The site on the BFN domain-containing protein from Nitrososphaerota posed a problem of mixed chemistry. Its strands and loops set nonpolar side chains, including V19, V27, P39 and L92 in the numbering of the chain, among charged ones.A binder had to cover the greasy patches while giving any charge it shielded from water a suitable partner.

Target sequence: MLGREDEYVSARISYVGFVDQVGLEGVVILKAEDGREFPMRAFSGEVARHISRFQEGDKGAIPTIYNLVEEIAAMADLMLTEVRVYQSGTVLRANLYFQGRKGEIVLRNYRASDSIALASYYDTPIKVRKSLFEEALEH

Starting nanobody (VHH): QLQLVESGGGLVQAGGSLRLSCTASGSADDYGWFRQGPGKEREFVAVIFVGVGFTYYVDSVKGRFTISRDNAKNTLYLQMNSLKSEDTAVYYCAAFGPGSLKFDYWGKGTRVTVSS

The predicted pose of the binder on its target:
Amino acid sequence: MLGREDEYVSARISYVGFVDQVGLEGVVILKAEDGREFPMRAFSGEVARHISRFQEGDKGAIPTIYNLVEEIAAMADLMLTEVRVYQSGTVLRANLYFQGRKGEIVLRNYRASDSIALASYYDTPIKVRKSLFEEALEH
Amino acid sequence: QLQLVESGGGLVQAGGSLRLSCTASGSADDYGWFRQGPGKEREFVAVIFVGVGFTYYVDSVKGRFTISRDNAKNTLYLQMNSLKSEDTAVYYCAAFGPGSLKFDYWGKGTRVTVSS
Repeated sequence: MLGREDEYVSARISYVGFVDQVGLEGVVILKAEDGREFPMRAFSGEVARHISRFQEGDKGAIPTIYNLVEEIAAMADLMLTEVRVYQSGTVLRANLYFQGRKGEIVLRNYRASDSIALASYYDTPIKVRKSLFEEALEH
Repeated sequence: QLQLVESGGGLVQAGGSLRLSCTASGSADDYGWFRQGPGKEREFVAVIFVGVGFTYYVDSVKGRFTISRDNAKNTLYLQMNSLKSEDTAVYYCAAFGPGSLKFDYWGKGTRVTVSS
């Protein structure tokens, strides 16, 4: 037992793009702070386009659901401060950490793709559970 | 059930070149290469998204390594040029399974040793 199963590392998006010519499915490559990279699939093309636009600083030509989430959160004095990505069975999930006046609020078990897009919108840290790298080694 | 078999590893002098091959017994969505150096954790090296022909490489190999695929032979390649001692590792072929969010099919590896 290495004690790494509960540990998270900071990551950033190093690439976002499509895996088909029509743009129906996307991929994100996360780069961990130790330099290791982690390709993730199961982004819809639409989510990948949003991430690409947010990475380029384009958040506002026409408001999207990400703008709506930010507006509602702000009305309740909540700010997204990090997203933590983990594997649950055969799927990738995420928890959303909001900071408010009365402390931290954690919203759990969202899709990793939507959560990474929201983190990109907010320009806030993404954390990835270390076991995602280690489980790939054990197969 | 997808099976991946690597070949082409060996001993090579620094500055030299080597080409790795990986034959797949079936189809997968996308393919990549990983490596594990002595005393190190396994790390991602390169991926090819076969539907669009796009390739991505980690910084340490960019410009020196080339991933490619021959669809007719169902074979993945890694051309390694300008090899350095730091490239010494067991190299693994990997694939995304159907509907998988990460690489979940793995070969048994082929050993590459780069000598000074």

Residues are numbered sequentially along each chain, not by an antibody scheme. All structures and effects on binding were computed, so they are plausible estimates and not measurements. Each mutant was compared with its parent, the best design up to that point.

L101A, in the binder's CDR3 loop, was predicted to strengthen binding. The leucine had rested against target A42, V91 and L92. Alanine kept the L92 contact and the backbone hydrogen bond with target R41, although binder K102 lost its hydrogen bond to target Q87. These losses did not explain the gain, but perhaps leucine's shape had suited the loop poorly. This mutant became the parent.

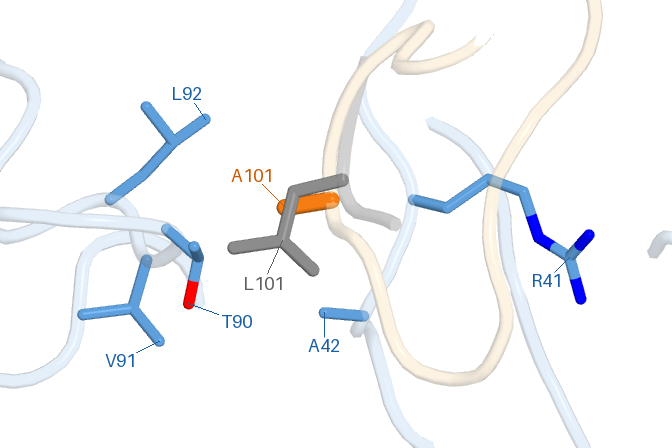
L101A beside target R41, A42, V91 and L92, with the old side chain gray, the new one orange and target residues blue. These views use one predicted model apiece and draw its polar contacts as dashes; some don't hold up in repeat predictions, and the text doesn't count them.

S100W, one position earlier, made computed binding fall sharply. The serine had only grazed target R41 and T90, and with tryptophan the binder could not be placed reliably. A lightly engaged position may still lack room for a large ring.

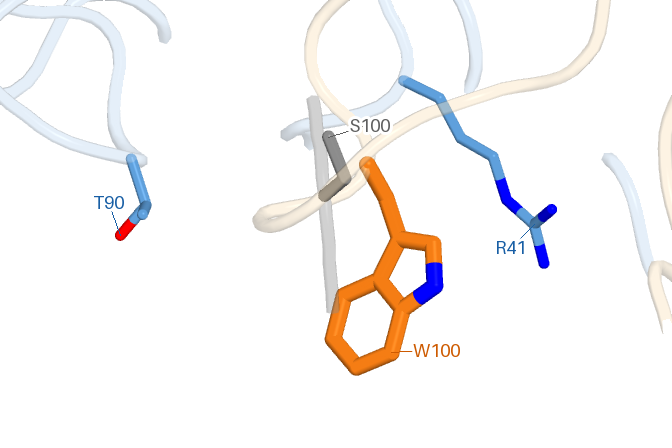
S100W with target R41 and T90.

Y56A, just past CDR2, was predicted to destabilize the complex severely. The tyrosine had lain against target Y15, I29 and E37 while hydrogen bonding to S14 and E37, serving both the nonpolar and polar parts of those strands. A methyl group could presumably do neither job, and the mutant had no dependable bound model.

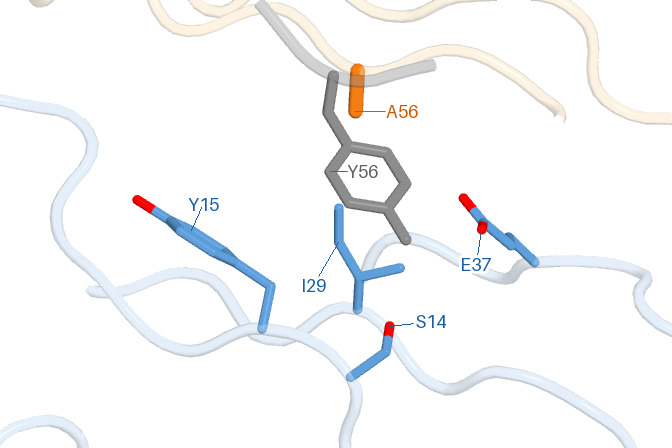
Y56A facing target S14, Y15, I29 and E37.

With F49Y in CDR2, the nanobody was predicted to bind more weakly. The ring still covered target V19 and V27 and gained a hydrogen bond to the backbone of target M40. Elsewhere, however, binder K102 lost its contact with target F38 and its salt bridge to E135. Accommodating the hydroxyl may have cost more than the new bond returned.

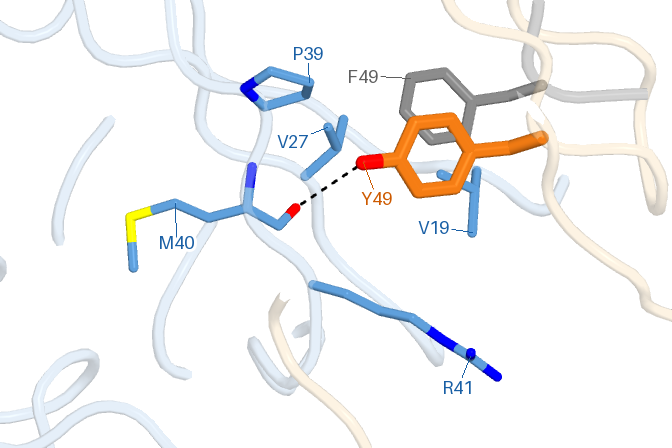
F49Y near target V19, V27 and M40.

V52S, also in CDR2, left computed binding essentially unchanged. Valine had leaned on the target loop at V19, D20 and Q21. Serine gave up Q21 but formed hydrogen bonds with the backbone of V19, apparently an even trade. The parent kept its valine.

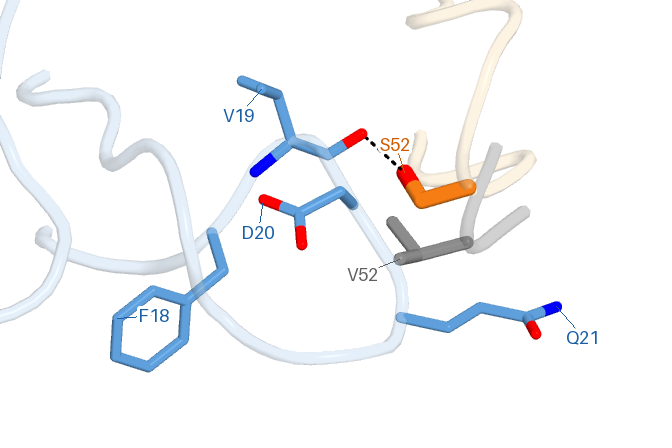
V52S against target V19, D20 and Q21.

The CDR3 replacement K102T made no appreciable difference to predicted binding. Lysine had touched target F38 and Q87 and paired with E135. Threonine lost that salt bridge but kept F38, reached L92 and hydrogen bonded to Q87. Binder S100 also gained a hydrogen bond to the target T90 backbone, and binder W106 met target H139. The salt bridge thus seemed replaceable, but the parent stood.

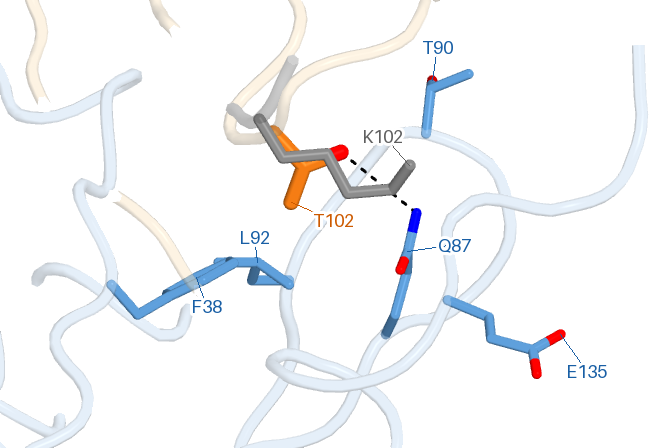
K102T among target F38, Q87, L92 and E135.

A101I was predicted to bind about as tightly as the parent. Isoleucine kept alanine's contacts with target R41 and L92, added A42 and V91, and restored the hydrogen bond from binder K102 to target Q87. Leucine had made the same contacts yet fared worse than alanine, which suggested that shape mattered here more than volume. Alanine was retained.

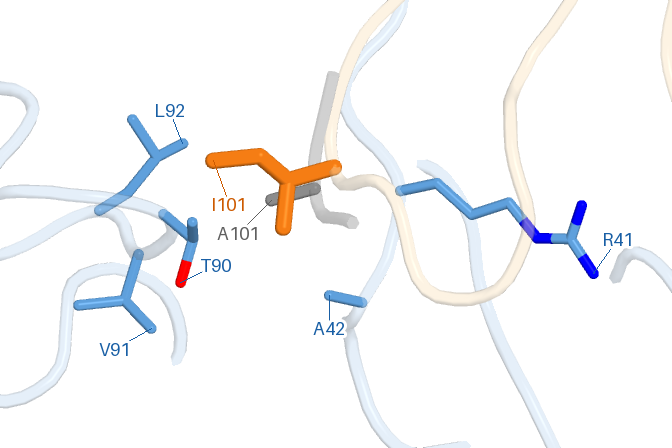
A101I beside target R41, A42, V91 and L92.

V52M was predicted to impair binding. Methionine met the same target residues as valine, V19, D20 and Q21, so the contacts offered no explanation. Since serine had been tolerated, this position may prefer a short side chain to a long, flexible one.

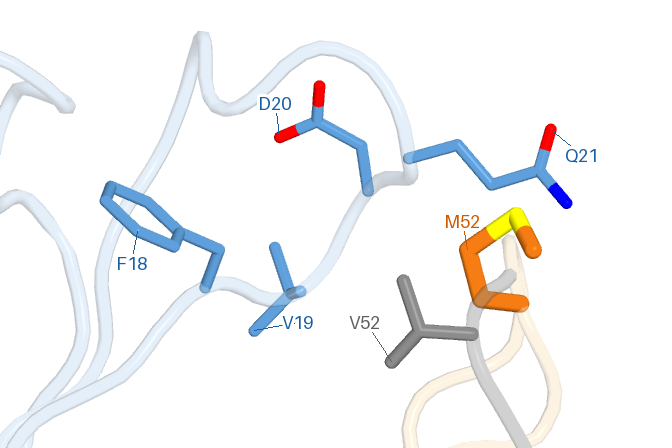
V52M along the target loop at V19, D20 and Q21.

Computed binding went down with F103I in CDR3. The phenylalanine had sat against target P39, whereas isoleucine lost that contact and merely brushed target E135. Aromatic faces pair well with proline rings, an arrangement that a branched aliphatic chain probably could not reproduce.

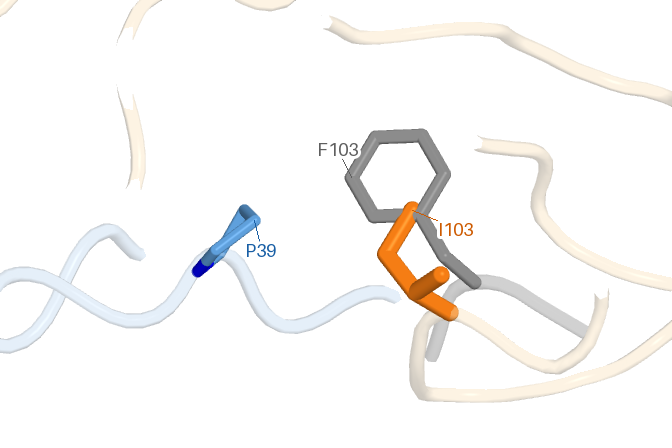
F103I next to target P39.

Y56K was predicted to weaken binding greatly. Lysine still lay along target S14, Y15 and I29 and formed a salt bridge with E37. However, tyrosine's hydrogen bond to S14 was gone, and binder V58 no longer touched target E37. Together with the alanine mutant, this implied that neither a small side chain nor a complementary charge could stand in for the hydroxyl-bearing ring.

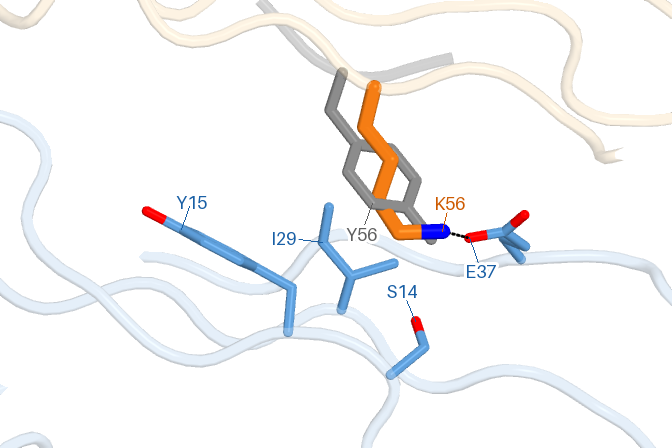
Y56K with target S14, Y15, I29 and E37.

F49D brought a steep drop in computed binding. Phenylalanine had covered target V19 and V27, while the aspartate mutant gave no trustworthy bound arrangement. Stripping water from a carboxylate to set it against valines is costly. Both replacements at this position were consistent with a preference for a wholly nonpolar side chain.

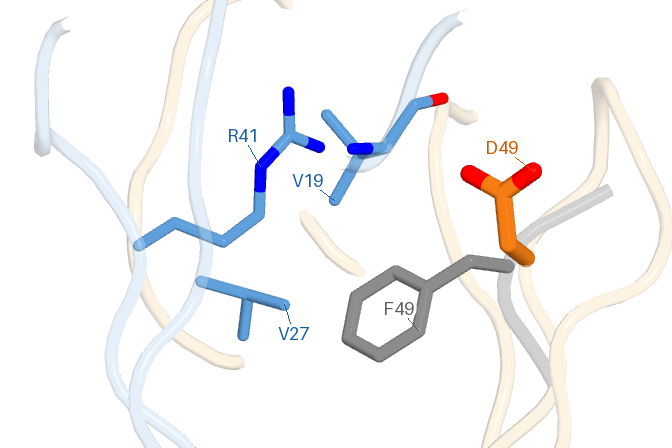
F49D laid onto the parent's pose, near target V19, V27 and R41.

S100F was predicted to destabilize the complex. Serine's glancing contacts with target R41 and T90 gave way to equally faint ones with R41 and A42, and binder K102 lost its salt bridge to target E135. The ring found little to rest on and, as tryptophan may have done, possibly disturbed CDR3.

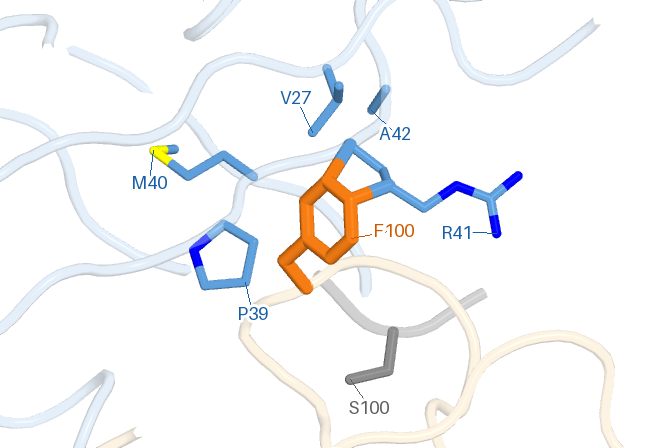
S100F near target R41 and A42, with the parent laid onto the mutant's pose.

The K102I mutant was predicted to bind more tightly. Lysine's contacts with target F38 and Q87 and its salt bridge to E135 were exchanged for packing against T90 and L92. Binder A101 gained a backbone hydrogen bond with target T90, and binder W106 settled against target A136. Threonine had also reached L92 without a net benefit, so the larger, fully nonpolar isoleucine may have seated the loop better. L101A+K102I became the parent.

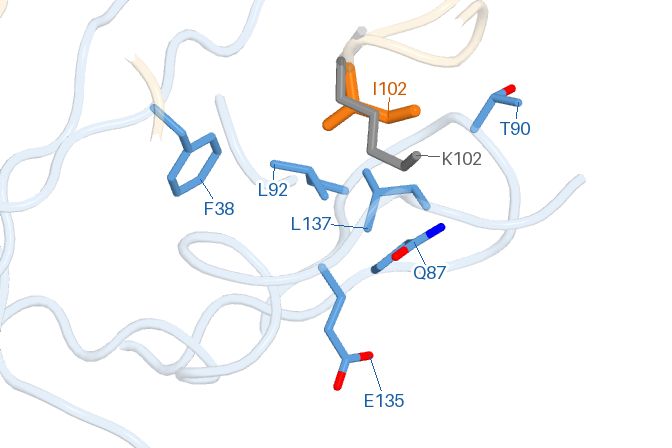
K102I among target F38, Q87, T90, L92 and E135.

A101L, which put the original leucine into this new parent, was predicted to impair binding severely. Alanine had made backbone hydrogen bonds with target R41 and T90 and nestled against V91 and L92. Leucine kept only the T90 bond and leaned on target A42. Farther away, binder V52 lost target Q21 and binder Y56 lost its hydrogen bond to target S14. The penalty for leucine was greater beside I102 than beside K102, perhaps because crowding now shifted the whole binder.

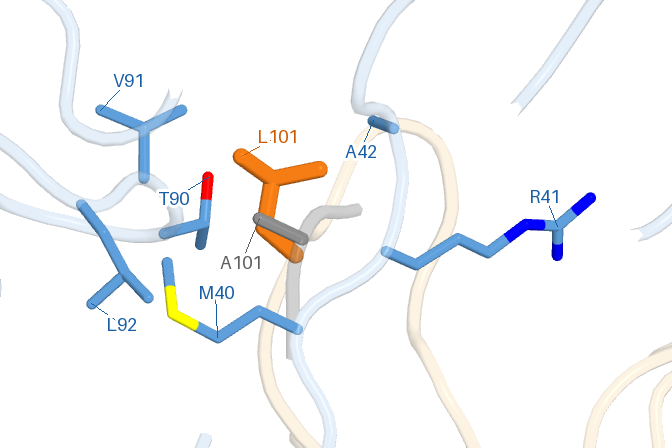
A101L with target R41, A42, T90, V91 and L92.

D30E, in CDR1, lowered computed binding by a wide margin. Both acids formed a salt bridge with target R41, but the longer glutamate also came close to target E25. Repulsion between the carboxylates was a plausible cause, and a reminder that keeping a charge does not keep it in the same place.

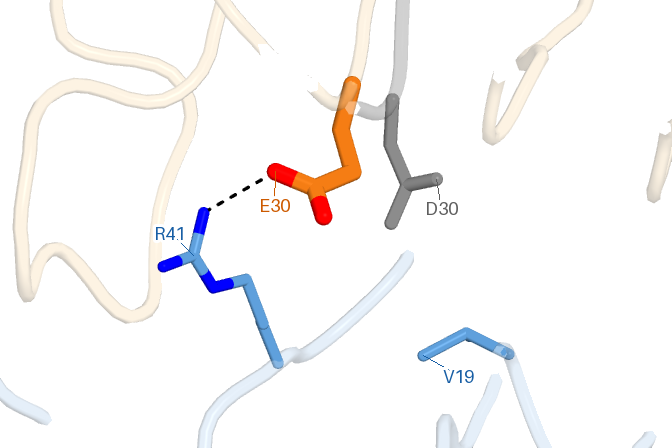
D30E near target V19 and R41.

F54I, in CDR2, was predicted to stabilize the complex. Phenylalanine had pressed against target Y15, which isoleucine scarcely reached. No new interaction appeared, so the contacts left the gain unexplained. The replacement was carried forward into the parent.

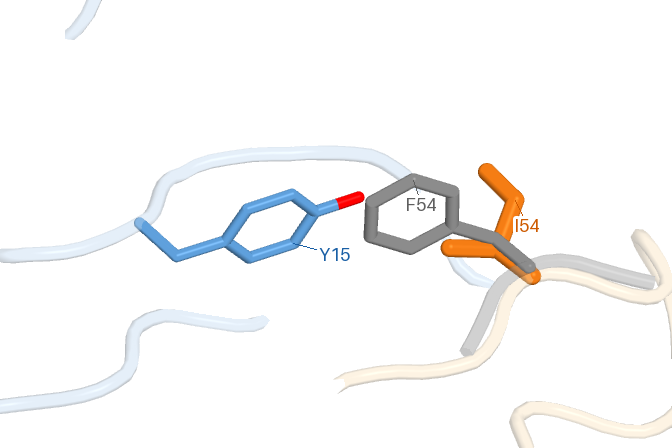
F54I beside target Y15.

D104H, in CDR3, neither raised nor lowered computed binding noticeably. Aspartate had rested on target T90, and histidine only skimmed it, suggesting that neither this contact nor the negative charge contributed much. The aspartate stayed.

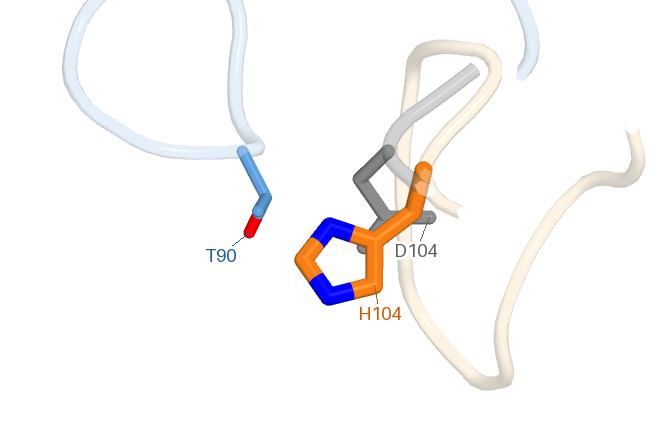
D104H next to target T90.

The best design overall was F54I+L101A+K102I. It was predicted to bind far more tightly than the starting nanobody, and its interface was modelled with confidence.

Final sequence: QLQLVESGGGLVQAGGSLRLSCTASGSADDYGWFRQGPGKEREFVAVIFVGVGITYYVDSVKGRFTISRDNAKNTLYLQMNSLKSEDTAVYYCAAFGPGSAIFDYWGKGTRVTVSS

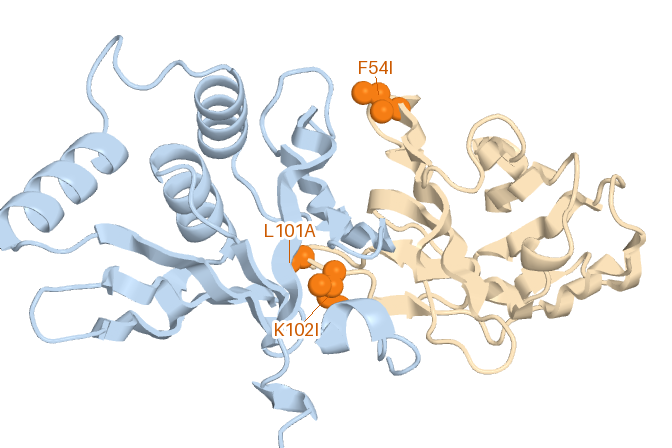
The final complex, with the target pale blue, the binder pale orange and the side chains from F54I+L101A+K102I as orange spheres.

The predictions favored a binder that laid aromatic side chains across the target's strands: a nonpolar F49 over target V19 and V27, F103 against target P39, and Y56 packing on target Y15 and I29 while hydrogen bonding to S14 and E37. Binder F44 and F96 also bordered target P39, though they were never varied. Around this core, binder acids met target bases, with D29 and D30 at R41, E41 at R36, and D59 at K31. Of these acids only D30 was tested, and there the shorter aspartate was strongly preferred.

In CDR3, the models favored alanine at 101, its backbone bonded to target R41 and T90, followed by a nonpolar isoleucine at 102 against target F38, T90 and L92. In CDR2, they favored a short residue at 52 and isoleucine over phenylalanine at 54. They argued against bulky rings at binder position 100, leucine at 101, added polarity at 49, a longer acid at 30, and loss of the ring at 56 or 103.